# Mutating a minibinder against a NusA domain protein

Our target was the NusA N-terminal domain-containing protein from Mycoplasmopsis bovis.

Target sequence: MSVKMSDELMNTPKVWYEIIKGYNEKEKIDFSILASIFSEEVTRIVQKNIDPEANIVFEIDEDNKEVHVYNTEAIVVEDSEFESVSDAEKVSLMLYNVPLSAAKKVKSDAQIDDLIKIEVDLLALSKSSNPVVQKNT

Starting binder: MEIIISYFDELFEIYFEKRGDDVDLSDFLDFDSDEEIDPIRFFVRILILLMFEVAEIVNEYKGNDEAIEEALEELLEKFKEKLKKLN

Modelled complex:
């Protein structure tokens, strides 16, 4: 009960799990089918507004009651691409770009322009001047 | 977490009533899509938009749970009004 609301809402994998589980229980639509639909719809949003090559996947971790969101087509770039950008721009860039230094932690032979799967934080989109968010307010 | 689950429940009930009506759901979502959207994908998009708006509120008022709660309540009312206005 004393857990801060901001900390709970920042735990994105658990929030996604609860939303999709709630829908599963209300409509009796299979959890994995719902996750696939979420993946498709988020991919459309990201492709339209951020990166036309993005492929967003919602992956279920039932053991931990989490849904993790990945971009499977993130592009490895020079670390310098993240220099001289605002914190908001950096968060947006990390949705579809991976600095080489970070990529090598996942794949030791990573090279510039490689495609790599990264976990993304869709809540960070609120800082990227997302037209979808602005139009619906 | 309980506030988001409660908001999901409230929005679902309105959506479920509207799903039974013969309304054009595409007008609610402004993604510049010409594709017809089935009710399930429509509500998925509502939930995605809700999560984006929640994220904006949490980031703006980080550390102030009272301000976050007030902003989230206002957000819920806006979503409920938009859903109720569907023809």

Every structure and every verdict on binding here was computed, not measured.

## Round 1: Phe8Asp and Asn59Arg

On this prediction, Phe8Asp with Asn59Arg would make binding far weaker. The binder's Phe8 had rested against target Gly22, Tyr23 and Lys26, a patch that the small, charged aspartate abandoned. Arg59 hydrogen-bonded to the target backbone at Leu123 and Leu125, but the whole binder shifted. Losing the ring probably hurt, though neither mutation was tested alone. The starting sequence remained our working design.

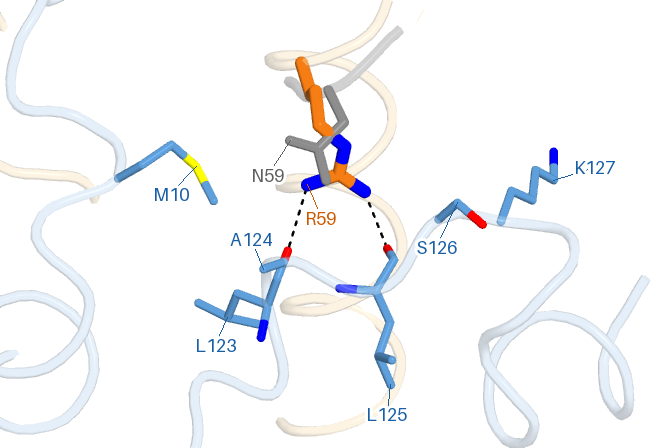
Asn59Arg, with the old side chain gray, the new one orange, and target residues including Leu123, Ala124 and Leu125 blue. Dashes in these pictures mark polar contacts in a single prediction; a bond that most other predictions lack is treated as absent in the text.

## Round 2: Phe31Asp

The Phe31Asp variant came out about level in predicted affinity and was set aside. From a binder loop, Phe31 had touched target Ile45 and Val132, with a backbone hydrogen bond to Lys48. Aspartate only grazed that lysine, suggesting these contacts were dispensable.

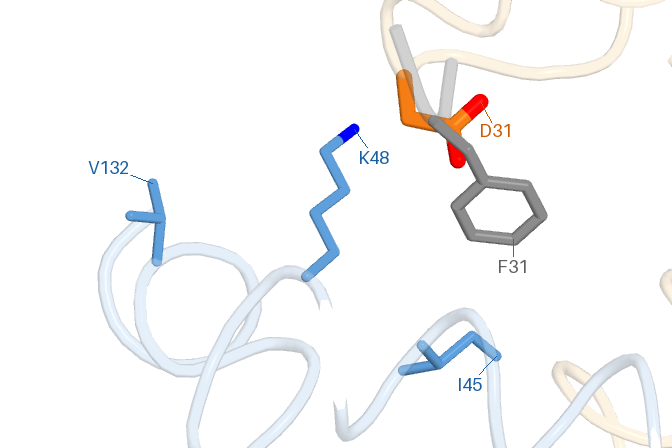
Phe31Asp with target Ile45, Lys48 and Val132.

## Round 3: Phe43Tyr

For Phe43Tyr, computed affinity was essentially flat, so we kept phenylalanine. Either ring, on the binder's third helix, lay against target Tyr23, and the extra hydroxyl apparently added little.

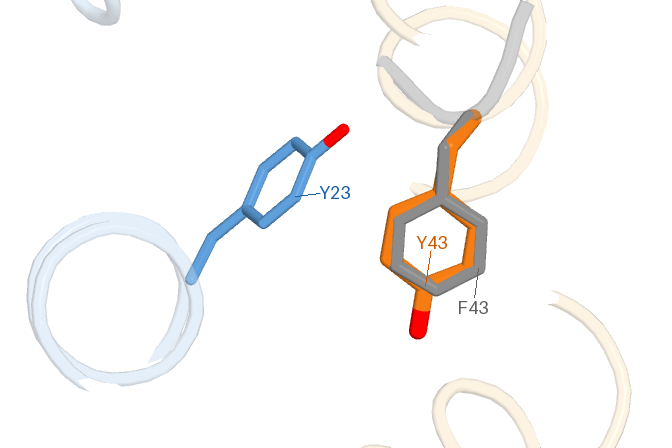
Phe43Tyr beside target Tyr23.

## Round 4: Phe31Val

Phe31Val was predicted to leave binding much the same, and was not adopted. Valine made no lasting contact with the target, a second sign that this binder loop could do without its aromatic ring.

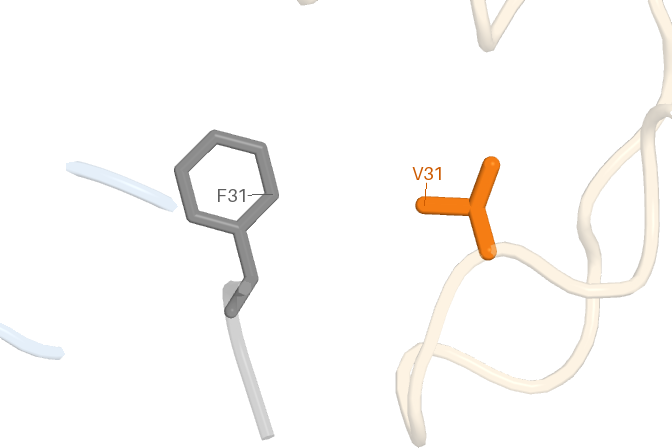
Phe31Val, with the old binder overlaid on the new pose and no target residue near enough to draw.

## Round 5: Asp9Asn

The Asp9Asn variant roughly matched the working design in predicted affinity and went no further. On the binder's first helix, the neutral amide gave up a salt bridge to target Lys26. Binder Glu13 also paired with that lysine, which may have cushioned the loss.

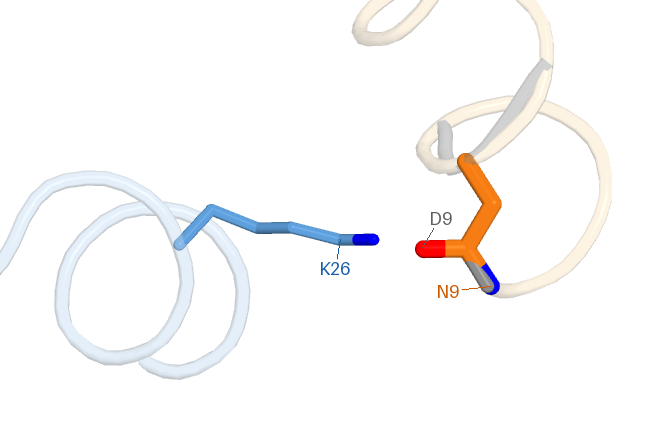
Asp9Asn beside target Lys26.

## Round 6: Leu49Asp and Asp65Glu

With Leu49Asp and Asp65Glu, computed affinity went up, and both entered the working design. Binder position 49 lost its contact with target Asn136. On the fourth helix, Glu65 kept the hydrogen bonds to the backbone of target Met5 and Ser6 and added another to Ser6. Glutamate's longer reach may have helped, but we could not divide the credit between the mutations.

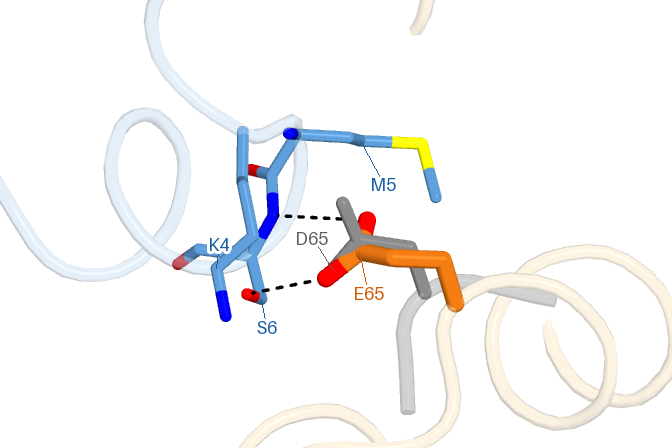
Asp65Glu with target Lys4, Met5 and Ser6.

## Round 7: Glu2Asn

On this prediction, Glu2Asn would make binding stronger, so it was carried forward. Near the binder's N-terminus, Glu2 had had no stable partner, and asparagine only brushed target Glu8 and Glu18, while binder Met1 lost contacts. The contacts alone did not explain the gain, though removing a negative charge near those glutamates may have eased repulsion.

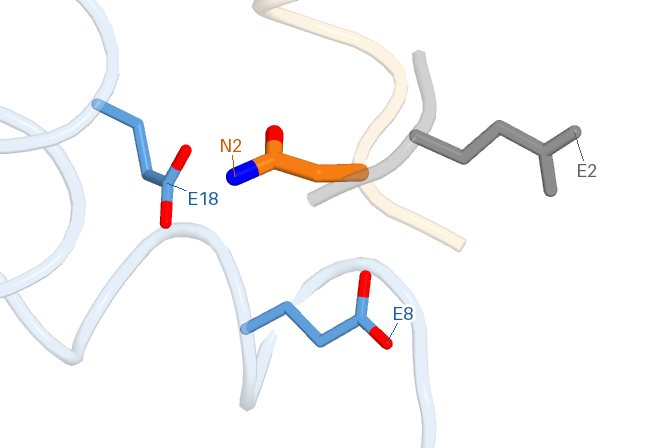
Glu2Asn with target Glu8 and Glu18.

## Round 8: Ile4Val

The Ile4Val variant brought no real change in predicted affinity, and isoleucine stayed. Although a carbon smaller, valine still reached target Leu9 and Ile19 from the first helix, so either branched hydrophobic residue seemed adequate.

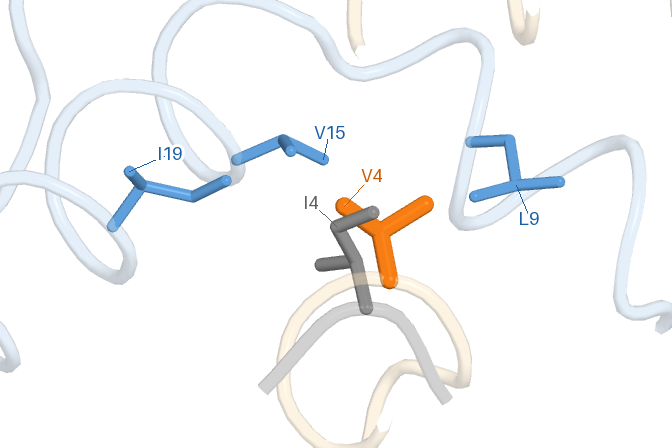
Ile4Val among target Leu9, Val15 and Ile19.

## Round 9: Glu56Leu and Glu69Gln

With Glu56Leu and Glu69Gln, modelled affinity rose, and both joined the working design. On the third helix, Leu56 gave up glutamate's hydrogen bond to the backbone of target Lys127 and settled against Ser126 and Lys127. Nearby, binder Phe52 gained a backbone hydrogen bond to target Ser126. On the fourth helix, Gln69 leaned on target Met5, which glutamate had hardly reached. Uncharged side chains may have fitted both surfaces better, though neither mutation was isolated.

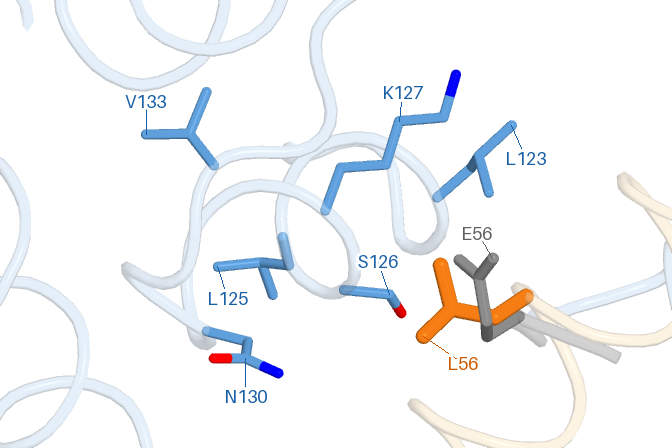
Glu56Leu with target residues including Ser126, Lys127 and Val133.

## Round 10: Ala55Leu

Ala55Leu was predicted to make little difference to binding, and we retained alanine. Leucine extended from the third helix to target Met10 and Thr12, but binder Met51 and Phe52 lost touch with target Leu122. The added bulk seemed merely to redistribute the packing.

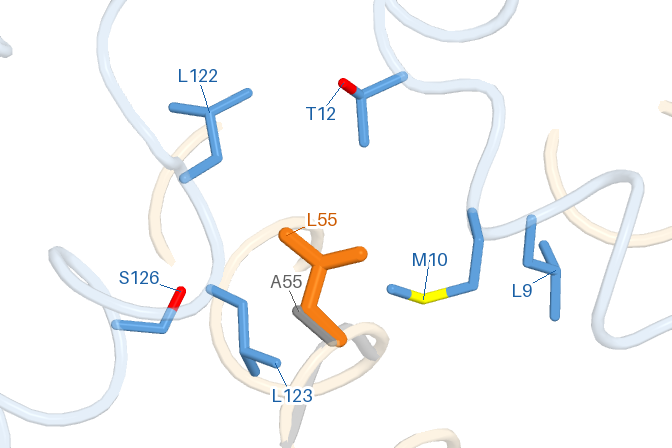
Ala55Leu with target residues including Met10, Thr12, Leu122 and Leu123.

## Round 11: Arg41His and Asn59Asp

The variant carrying Arg41His and Asn59Asp came out about even in predicted affinity and was dropped. Early in the third helix, histidine replaced a salt bridge to target Glu40 with a hydrogen bond. At the far end, Asp59 gained a salt bridge to target Lys127. These effects may have cancelled, or both may have been small.

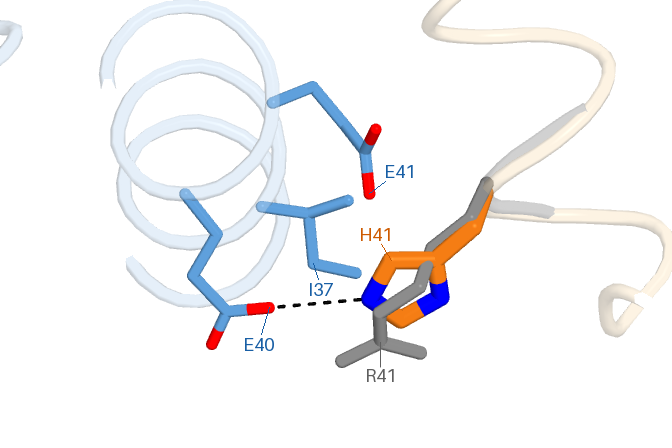
Arg41His with target Ile37, Glu40 and Glu41.

## Round 12: Arg45Gln and Ile68Phe

With Arg45Gln and Ile68Phe, computed affinity went down, and the working design stood. Binder position 45 traded contact with target Ile45 for a hydrogen bond to Glu41. Phe68 lost isoleucine's hold on target Met5, and binder Glu65 lost its bond to that methionine's backbone. Perhaps the ring fitted poorly there, though either mutation could have been responsible.

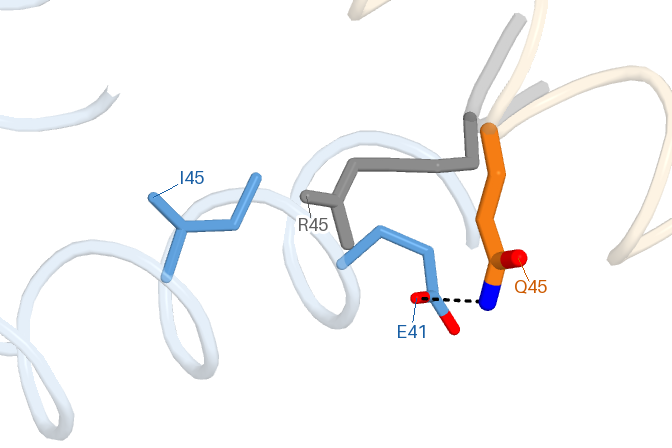
Arg45Gln with target Glu41 and Ile45.

## Round 13: Phe12Arg and Leu47Tyr

On this prediction, Phe12Arg with Leu47Tyr would weaken binding, so neither was kept. Binder Phe12 had lain against target Lys26 and Glu27. Arginine paired with the glutamate but brought positive charge beside the lysine. Tyr47 kept leucine's target partners, Ile19, Tyr23 and Phe38, while binder Ile4 and Phe8 lost some packing. Repulsion, crowding by the larger tyrosine, or both could have explained the decline.

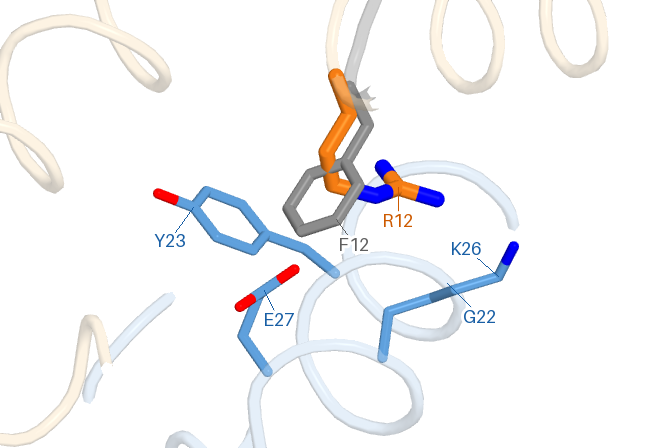
Phe12Arg with target Gly22, Tyr23, Lys26 and Glu27.

## Round 14: Val54Thr and Leu72Met

The variant with Val54Thr and Leu72Met was about equal in predicted affinity and was left behind. Threonine, shaped much like valine, still touched target Leu9, while binder position 72 switched from target Met5 to Leu9. Both conservative changes appeared tolerable together.

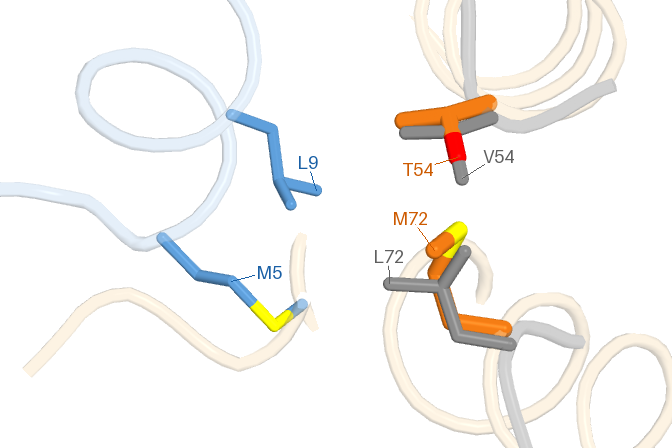
Leu72Met and Val54Thr with target Met5 and Leu9.

## Round 15: Phe16Met and Phe31Tyr

For Phe16Met with Phe31Tyr, modelled affinity stayed roughly flat, and neither advanced. Either residue at binder position 16 only skimmed target Glu27. Position 31 by now had no steady partner, with or without the hydroxyl. Both sites looked peripheral.

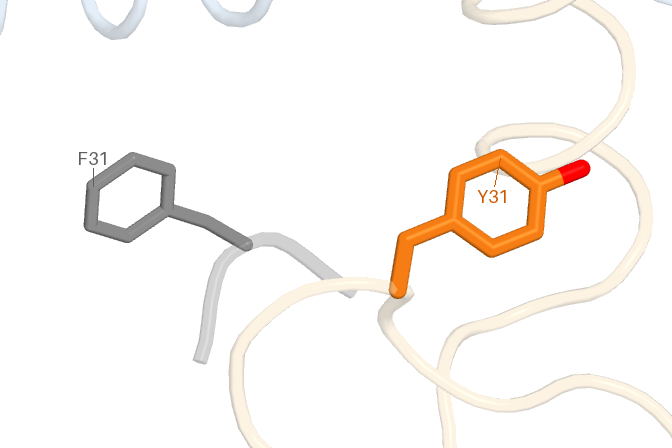
Phe31Tyr, with the old binder superimposed on the new pose and no target residue close enough to show.

## Round 16: Phe16Arg and Glu65Tyr

Phe16Arg with Glu65Tyr was predicted to leave binding about the same, so the working design held. Arg16 scarcely reached target Lys26. Tyr65 surrendered the hydrogen bonds to target Met5 and Ser6 but lay against the target's Met1 and Met5, where aromatic packing may have compensated.

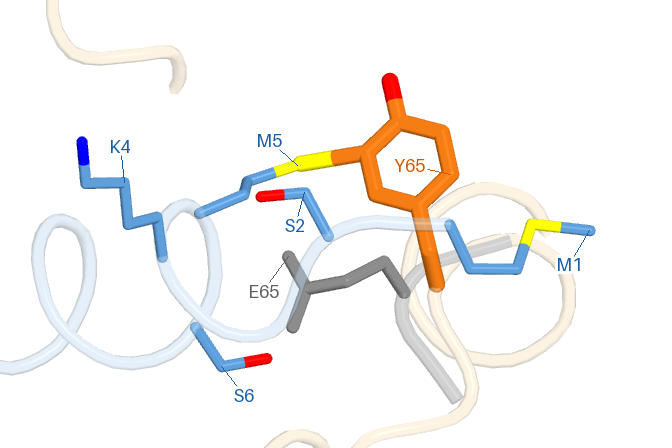
Glu65Tyr with target Met1, Ser2, Lys4, Met5 and Ser6.

## The final design and what the predictions favored

The best design emerged from round 9, carrying Glu2Asn, Leu49Asp, Glu56Leu, Asp65Glu and Glu69Gln. Its predicted binding was far better than the starting binder's, and its interface was modelled with confidence.

Final binder: MNIIISYFDELFEIYFEKRGDDVDLSDFLDFDSDEEIDPIRFFVRILIDLMFEVALIVNEYKGNEEAIQEALEELLEKFKEKLKKLN

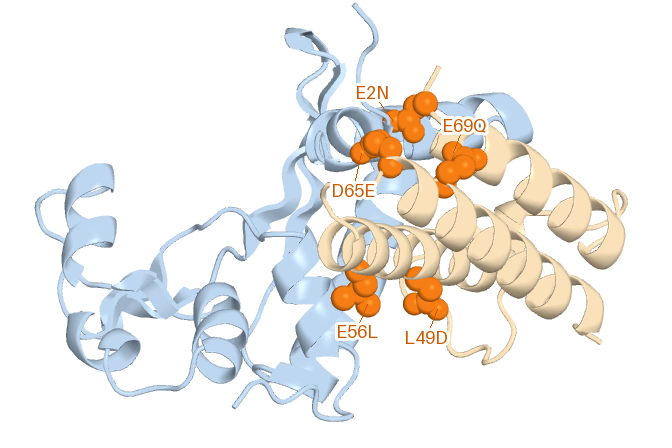
The final complex, with the target pale blue, the binder pale orange and side chains that differ from the start as orange spheres.

So what did this target want? The predictions favored a hydrophobic face on the binder's third helix. There, Val44, Leu47, Ile48, Met51 and Phe52 covered a target surface including Ile19, Tyr23, Phe38, Val42 and Leu122, although most of those binder positions went untested. The first helix supplied a branched hydrophobic residue at position 4 and aromatic rings at 8 and 12, edged by salt bridges to target Lys26 and Glu27.

Around that core, the predictions favored neutral asparagine at binder position 2, leucine at 56 together with glutamine at 69, and aspartate at 49 together with hydrogen-bonding glutamate at 65. Tyrosine also seemed tolerable at 65, while changes at 16 and 31 offered little.

They argued against charges at binder positions 8 and 12 and bulky rings at 47 and 68, though each warning came from a pair of mutations. A new hydrogen bond or salt bridge was no guarantee of better predicted binding, since every variant that fell behind had gained one while losing packing elsewhere.